The starting design is an antibody Fv, modelled with its loops set against the strands and a connecting turn of its target, a DUF4314 domain-containing protein from the Terrabacteria group. All structures and binding outcomes here are computed predictions, with nothing measured experimentally.

Starting design: VH: QVQLVQSGAEVKKPGASVKVSCKASGYTFTGYYIHWVRQAPGQGLEWVGWIDPDDGGTFYAQKFRGRVTMTRDTSISTAYMELSRLRSDDTAVYYCARYNATDPDRKTGFDPWGRGTLVTVSS VL: QAVLTQPPSVSGAPGQRVTISCTGSSSNIGRDTYVHWYQQLPGTAPKLLIYENNQRPSGVPDRFSGSKSGTSASLAITGLQAEDEADYYCQSFDRSIREVVFGGGTQLTVL

Target: MEPFDLNAIEVNVEMDQNDSPVHIVWNDGRVFNIVSRGAVVPCPSKTGPELATVRDVFIAVGHGKTTRRSLICDNGIWSIVSVKK

Backbone model:
Amino acid sequence: MEPFDLNAIEVNVEMDQNDSPVHIVWNDGRVFNIVSRGAVVPCPSKTGPELATVRDVFIAVGHGKTTRRSLICDNGIWSIVSVKK
Amino acid sequence: QVQLVQSGAEVKKPGASVKVSCKASGYTFTGYYIHWVRQAPGQGLEWVGWIDPDDGGTFYAQKFRGRVTMTRDTSISTAYMELSRLRSDDTAVYYCARYNATDPDRKTGFDPWGRGTLVTVSS
Amino acid sequence: QAVLTQPPSVSGAPGQRVTISCTGSSSNIGRDTYVHWYQQLPGTAPKLLIYENNQRPSGVPDRFSGSKSGTSASLAITGLQAEDEADYYCQSFDRSIREVVFGGGTQLTVL
Repeated sequence: MEPFDLNAIEVNVEMDQNDSPVHIVWNDGRVFNIVSRGAVVPCPSKTGPELATVRDVFIAVGHGKTTRRSLICDNGIWSIVSVKK
Repeated sequence: QVQLVQSGAEVKKPGASVKVSCKASGYTFTGYYIHWVRQAPGQGLEWVGWIDPDDGGTFYAQKFRGRVTMTRDTSISTAYMELSRLRSDDTAVYYCARYNATDPDRKTGFDPWGRGTLVTVSS
Repeated sequence: QAVLTQPPSVSGAPGQRVTISCTGSSSNIGRDTYVHWYQQLPGTAPKLLIYENNQRPSGVPDRFSGSKSGTSASLAITGLQAEDEADYYCQSFDRSIREVVFGGGTQLTVL
């Protein structure tokens, strides 16, 4: 709970036709492509009785590099945990 | 030093097109978005859109969709904005500005700005 | 109309403190977004003054400060000087329309 609260950034997520996330729109309007996605895992919600979800994603950050993040969906609100290192 | 050098002033008739250039120096051109922002005489700032110089991806404000095209030439570190079907209310100074690194962990506002390109559309 | 609302003008005497408000909505400032501030001196391009709500770029004096609360942001200028006479713009990102949005600008007059 606390690590997600400290580093979470609210984002928008674009889905493909199979309801799979493909783009993340950052809180400043930047768009990042998701190049791979981990399994969806339920987690406690901050906003209500229904479970939230979390999954690892790898996003493209230019020049052939990717970075790993945790993508959280909680009551329809998407966020990304900004992991140190 | 980081700078954006824009092309010179343009005078156009209604219905014409204009293409403004923005040459970057002093930093890795493909590492940052280029945004275009305009300012009509005596008015505030109005966002037009952005280009990601790395892959050429673009996103335009709804007001300009269908009339604006943003491109770049990475070999000369230059971004372009072309606005078509010009109207008198398109008269403005058009700025390019560097924004947000493509790395999510680097954060900036618009810095630097070009000096602006005055486009005058006379009816 | 500008998406973010700023007072059209503010004034102050040298040495005084002034504030400039920037009011948005739940789709921009009231979300997890950043607010940036720009100074535009007469006849020049805008210059980044405050980024990410409250951070100063190198070269901006510490008498400029920013804050954000709820759906609003504020720029404070203390120790007002004649060279601070300029137009000031706030800027955010609106999640509902996915656009960069600006305030209408505030003309600061130093008396």

Numbering runs sequentially along each chain, and binder residues are marked VH or VL. In CDR-H3, VH P104 rests against target W26, F32 and V61, several backbone groups hydrogen-bond to target R30, and VH D105 pairs with target R69. VH Y33 and W50 meet target V31. VL F93 covers target V25 and the N27–G29 turn, while VL R31 and R98 form salt bridges with target E10 and E14, respectively. Each swap is made on, and compared with, the baseline: the best design so far.

## Design 1: VL F93R

Q: Should VL F93R go forward into affinity maturation?

A: No; it is predicted to undermine binding severely. The CDR-L3 phenylalanine lies against target V25, N27, D28 and G29. Arginine cannot be placed reliably, but a flexible, charged chain is probably a poor substitute for that flat ring.

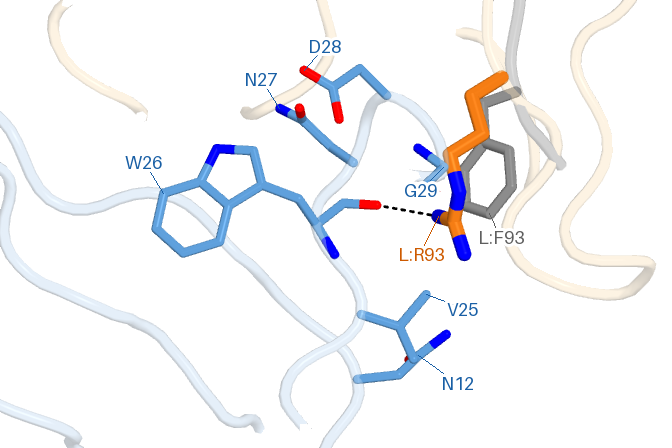
VL F93R beside target N12 and V25–G29, with the old side chain gray, the new one orange and target residues blue. In every panel, a dashed line is a polar contact in that particular model; the text goes by what most predictions agree on, which may be fewer bonds.

## Design 2: VH Y33F

Q: Does VH Y33F raise, lower or preserve binding?

A: It sharply lowers predicted binding. This CDR-H1 tyrosine leans on target R30 and hydrogen-bonds to the backbone of target V31. The variant's pose is uncertain, but phenylalanine lacks only the hydroxyl, which suggests that the hydrogen bond matters.

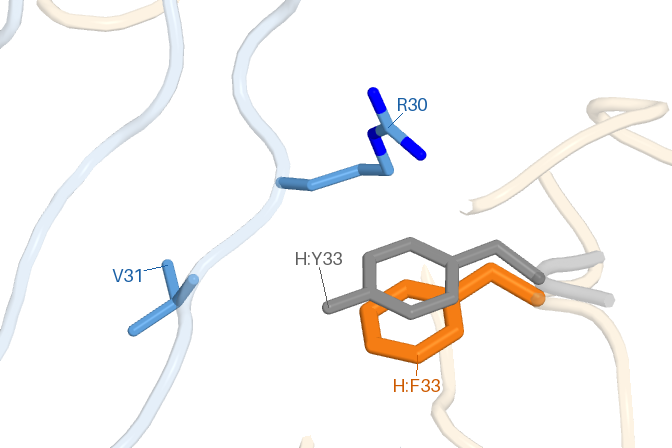
VH Y33F, overlaid on the baseline pose, near target R30 and V31.

## Design 3: VL F93I

Q: Is VL F93I tolerated without loss of affinity?

A: No, computed affinity falls. Isoleucine keeps the position hydrophobic, but its branched shape may cover the target's N27–G29 turn less well than a ring. There is no dependable pose to confirm this.

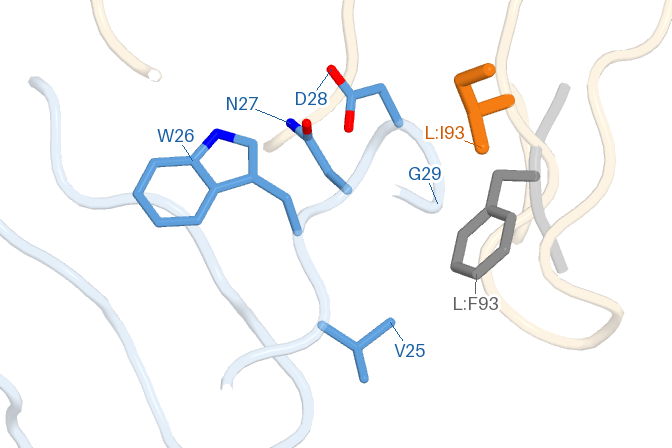
VL F93I with target V25–G29.

## Design 4: VH R106Y

Q: Does VH R106Y reduce the binder's hold on the target?

A: Yes, the modelled hold is much weaker. This CDR-H3 arginine only grazes target R30, and the tyrosine's placement is unresolved, so the contacts do not explain the loss.

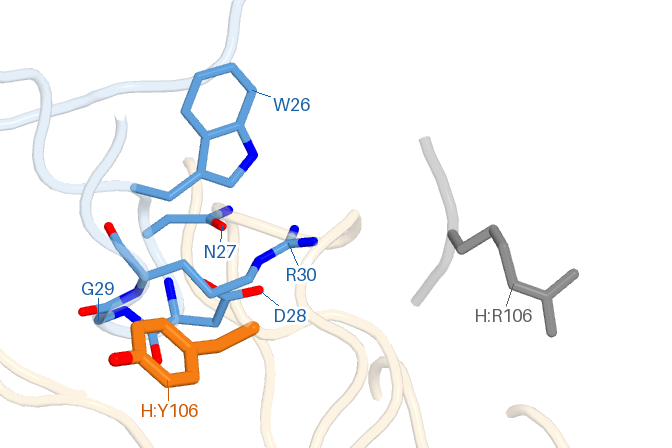
VH R106Y, overlaid on the baseline pose, near target W26–R30.

## Design 5: VL F93E

Q: How does VL F93E look for binding?

A: Very poor; predicted binding deteriorates greatly. No reliable pose emerges, but glutamate removes the ring from the turn and may bring a negative charge close to target D28. The starting design remains the baseline.

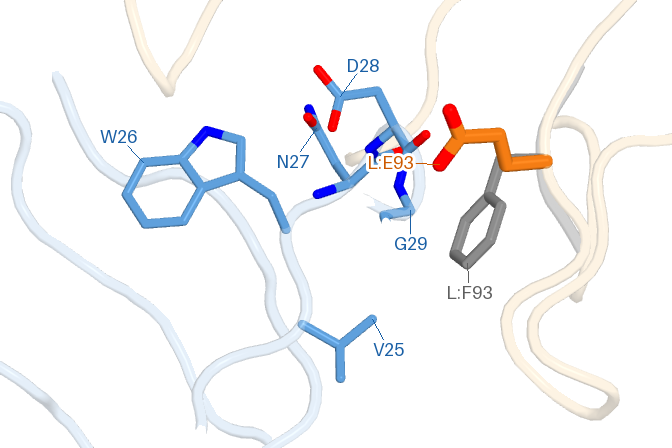
VL F93E, overlaid on the baseline pose, with target V25–G29.

## Design 6: VH N100D

Q: Should VH N100D be carried forward?

A: Yes; it is expected to boost binding. The CDR-H3 asparagine hydrogen-bonds to target D28 and rests on R30. Aspartate gives up those contacts and bonds to target R30 through its own backbone. Its negative charge may also suit that arginine. This design becomes the baseline.

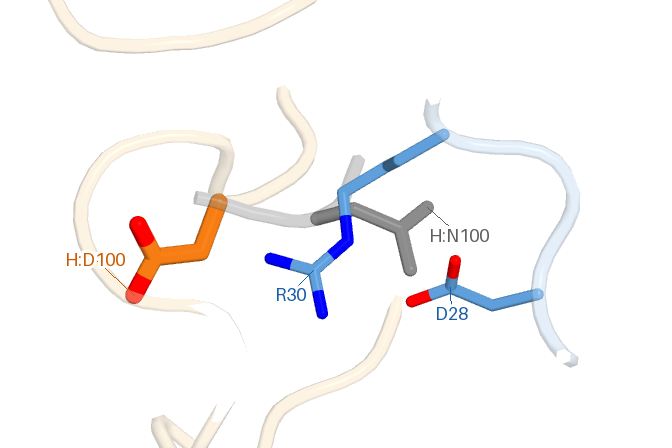
VH N100D beside target D28 and R30.

## Design 7: VH D52Y

Q: Is binding raised, lowered or preserved by VH D52Y?

A: Raised, according to the prediction. The CDR-H2 aspartate has no consistent target contact, whereas tyrosine brushes target V61 and G62. Elsewhere, VH T28 now meets target H63, VH A101 forms a backbone-to-backbone hydrogen bond with target G62, and the VH R106 backbone bonds to target R30. The ring may therefore help mainly by seating neighbouring loops. The swap joins the baseline.

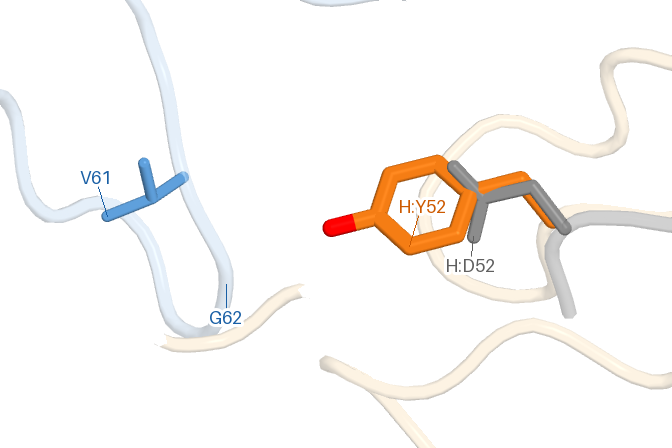
VH D52Y near target V61 and G62.

## Design 8: VH W50Y

Q: Is VH W50Y tolerated without a cost in affinity?

A: Yes, with predicted affinity about unchanged. The CDR-H2 tryptophan sits against target V31, while the smaller tyrosine only skims G29 and V31. Close packing here seems dispensable, at least with an aromatic replacement. The baseline keeps tryptophan.

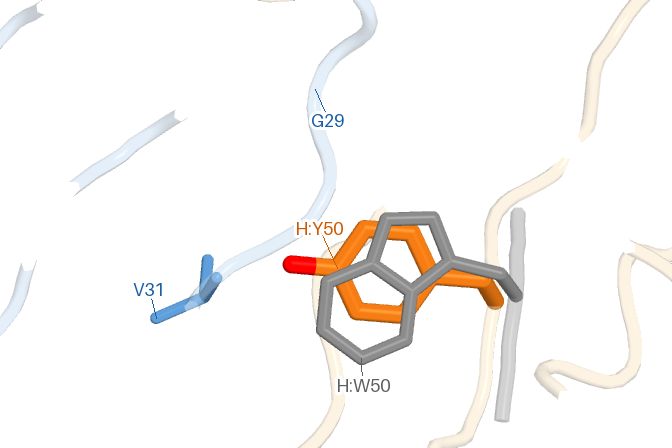
VH W50Y with target G29 and V31.

## Design 9: VL F93Y

Q: Does VL F93Y loosen the hold on the target?

A: No, the computed hold is much the same. Both rings cover target N27, D28 and G29. Given the losses with arginine, isoleucine and glutamate, an aromatic face appears to be what this turn prefers. Phenylalanine stays.

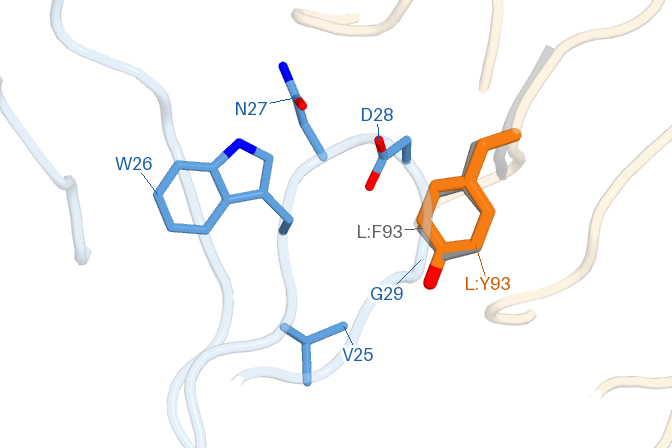
VL F93Y beside target V25–G29.

## Design 10: VH D100P

Q: What is the outlook for binding with VH D100P?

A: Poor; modelled binding declines. The backbone bond to target R30 gives way to a glancing touch. VH D54 gains a bond to the target H63 backbone, but the VH T28, A101 and R106 contacts acquired in design 7 disappear. Proline restricts the backbone and plausibly reshapes CDR-H3. Aspartate is retained.

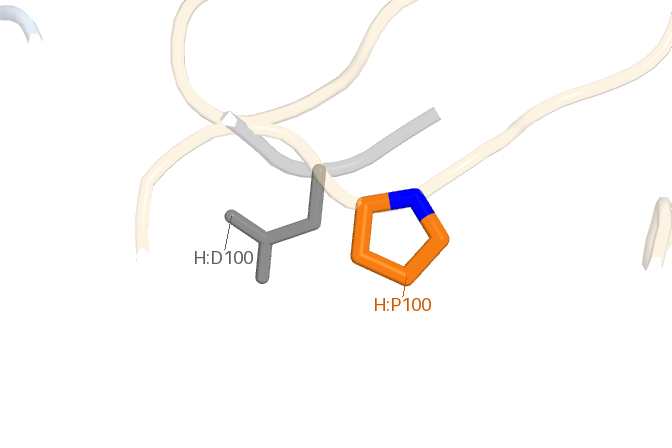
VH D100P, with no target residue near enough to draw.

## Design 11: VH D103L

Q: Does VH D103L belong in an affinity-matured design?

A: No; it is predicted to weaken binding. Both CDR-H3 residues bond to target R30 through the backbone, so that contact cannot explain the difference. Losing a negative charge near target R69 is one possible cause.

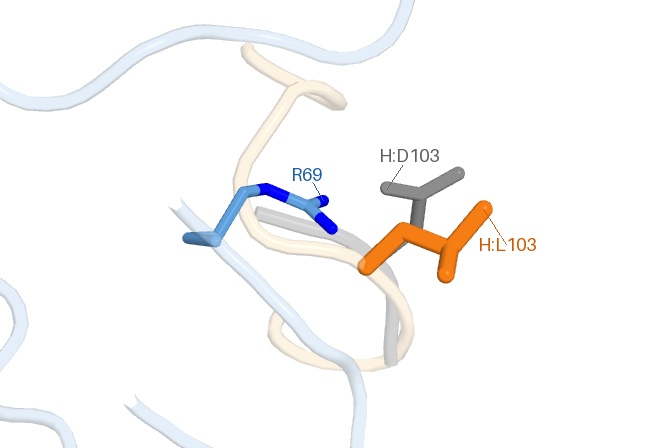
VH D103L near target R69.

## Design 12: VH P104W

Q: Does VH P104W strengthen, weaken or maintain binding?

A: It weakens computed binding greatly. Proline nestles against target W26, F32, V61 and T67, with backbone bonds to W26 and R30. Tryptophan reaches the same patch plus target R69, but loses the W26 bond. Although VL R95 gains contact with target N27, the links from VH T28, A101 and D103 to target H63, G62 and R30, respectively, vanish. The bulky ring probably displaces the loop. Proline stays.

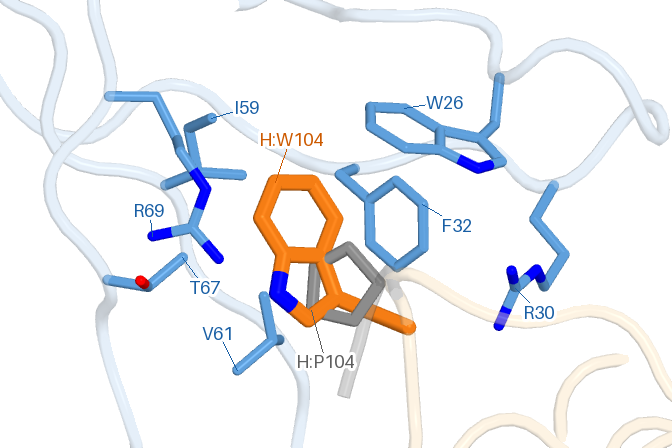
VH P104W among target W26, R30, F32, I59, V61, T67 and R69.

## Design 13: VH K107Q

Q: Can the binder take VH K107Q without losing affinity?

A: Yes, and predicted affinity even improves. The CDR-H3 lysine makes only faint contact with target I9, W26, N27, D28 and R30. Glutamine hydrogen-bonds to target N27 and lies against D28, suggesting that a shorter, neutral amide fits the turn better. VH D105 also gains packing against target V83 and a bond to its backbone, while VL R95 trades a bond to the target V11 backbone for contact with N27. This is the new baseline.

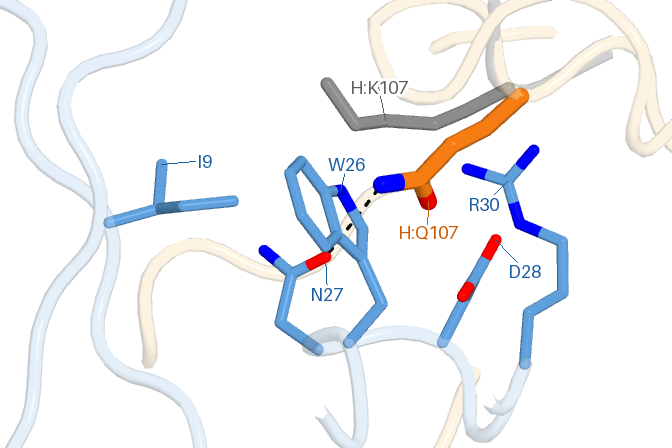
VH K107Q with target I9, W26, N27, D28 and R30.

## Design 14: VH A101N

Q: Does VH A101N reduce how well the binder holds on?

A: No, the predicted hold is essentially unaffected. Asparagine keeps the backbone bond to target G62, adds a hydrogen bond to R30, and touches R30 and F32. However, VH D100 loses its own bond to target R30, which may offset the gain. The baseline keeps alanine.

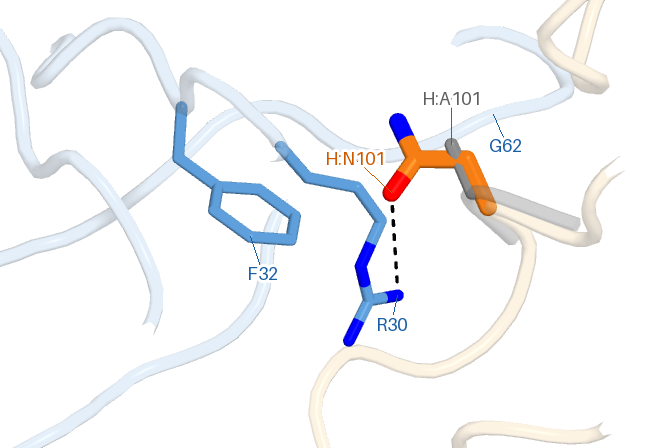
VH A101N beside target R30, F32 and G62.

## Design 15: VL F93Y

Q: How does VL F93Y look now that VH Q107 is present?

A: Unremarkable, with modelled binding about level. Tyrosine again covers target N27, D28 and G29 as phenylalanine does. VH T102 loses contact with target H63 at no evident cost. The swap is not adopted.

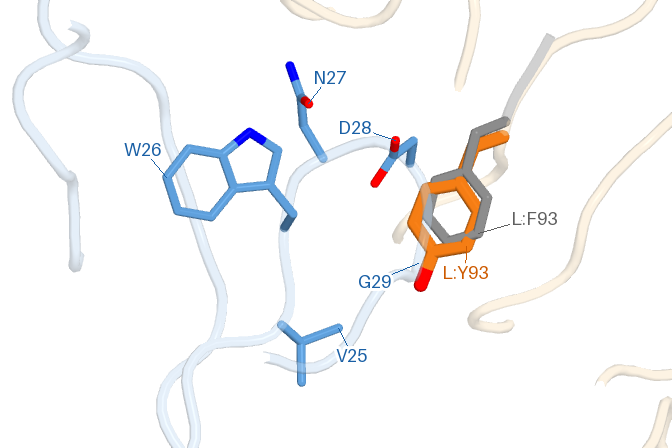
VL F93Y with target V25–G29.

## Design 16: VL T33S

Q: Should VL T33S be included in affinity maturation?

A: It is optional; predicted binding hardly moves. The CDR-L1 threonine rests against target N27, whereas serine hydrogen-bonds to that residue's backbone. VL R95 also loses its contact with target N27, so the new bond may simply balance the lost packing. Threonine stays.

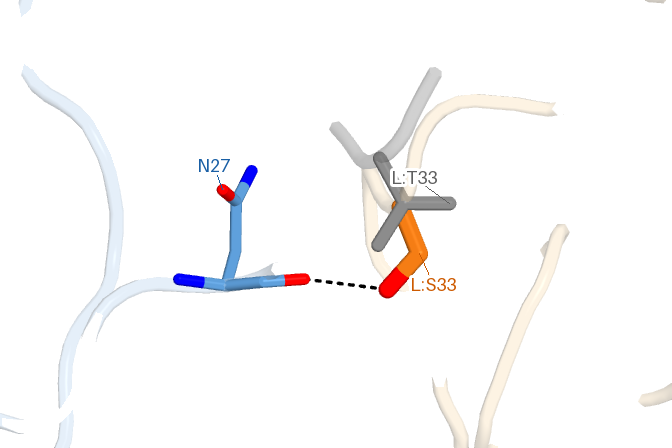
VL T33S beside target N27.

## Design 17: VL R95K

Q: Does VL R95K raise, lower or preserve binding?

A: It roughly preserves computed binding. The CDR-L3 arginine forms a salt bridge with target E10, hydrogen-bonds to the E10 backbone and to N12, and lies against E10 and N27. Lysine keeps the charge but makes no lasting contact. The contacts do not account for this tolerance, and they caution against assuming that a well-connected residue is essential. Arginine is retained.

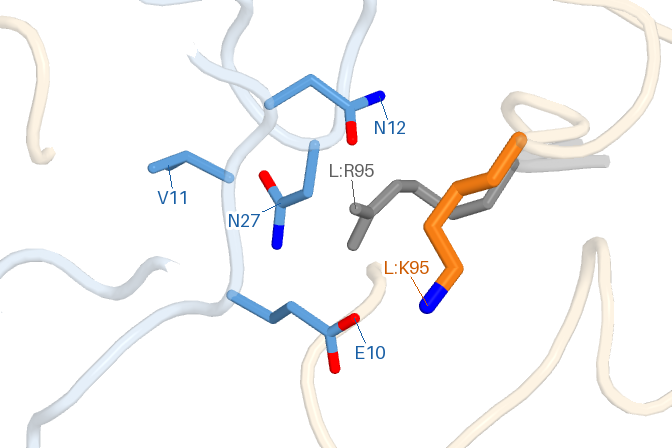
VL R95K near target E10, V11, N12 and N27.

## Design 18: VH R106Y

Q: Is VH R106Y tolerated on the current baseline?

A: No, predicted affinity drops steeply. Arginine's backbone bond to target R30 is lost, and tyrosine merely brushes target K84. VH D105 also lets go of target V83, and VL R95 of target N27. Together with design 4, this suggests that the arginine supports the shape of CDR-H3, or that tyrosine disrupts it. The baseline stands.

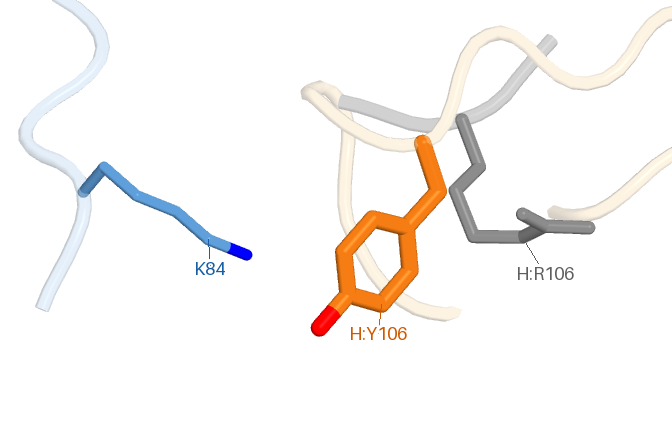
VH R106Y near target K84.

## What the predictions favor

The best design carries VH D52Y, N100D and K107Q, and is predicted to bind far better than the start.

Final design: VH: QVQLVQSGAEVKKPGASVKVSCKASGYTFTGYYIHWVRQAPGQGLEWVGWIYPDDGGTFYAQKFRGRVTMTRDTSISTAYMELSRLRSDDTAVYYCARYDATDPDRQTGFDPWGRGTLVTVSS VL: QAVLTQPPSVSGAPGQRVTISCTGSSSNIGRDTYVHWYQQLPGTAPKLLIYENNQRPSGVPDRFSGSKSGTSASLAITGLQAEDEADYYCQSFDRSIREVVFGGGTQLTVL

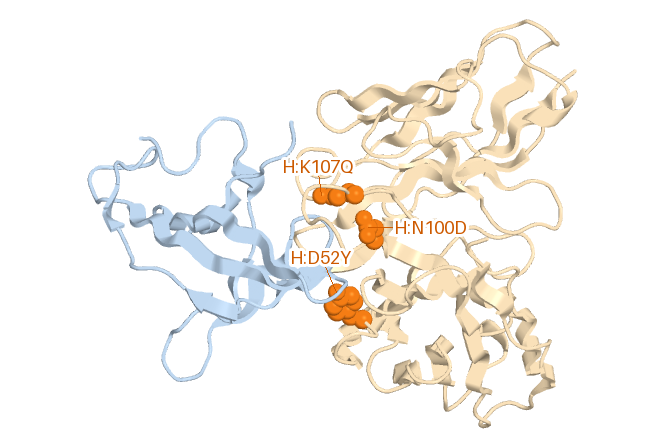
The whole final complex, with the target pale blue, the binder pale orange and side chains that differ from the start as orange spheres.

The predictions favor a CDR-H3 whose backbone gathers around target R30, with compact VH P104 against the hydrophobic patch of target W26, F32 and V61. Among the residues compared, they prefer aspartate at VH 100 and 103, arginine at VH 106, and glutamine at VH 107 facing target N27.

Around that loop, they favor the hydroxyl-bearing VH Y33 at the target V31 backbone, tyrosine at VH 52 near target V61 and G62, and phenylalanine or tyrosine at VL 93 over the target's N27–G29 turn. VH W50Y, VH A101N, VL T33S and VL R95K each appear tolerated.

They argue against charged or branched aliphatic side chains at VL 93, removing the VH Y33 hydroxyl, proline at VH 100, leucine at VH 103, and large aromatic rings at VH 104 or 106.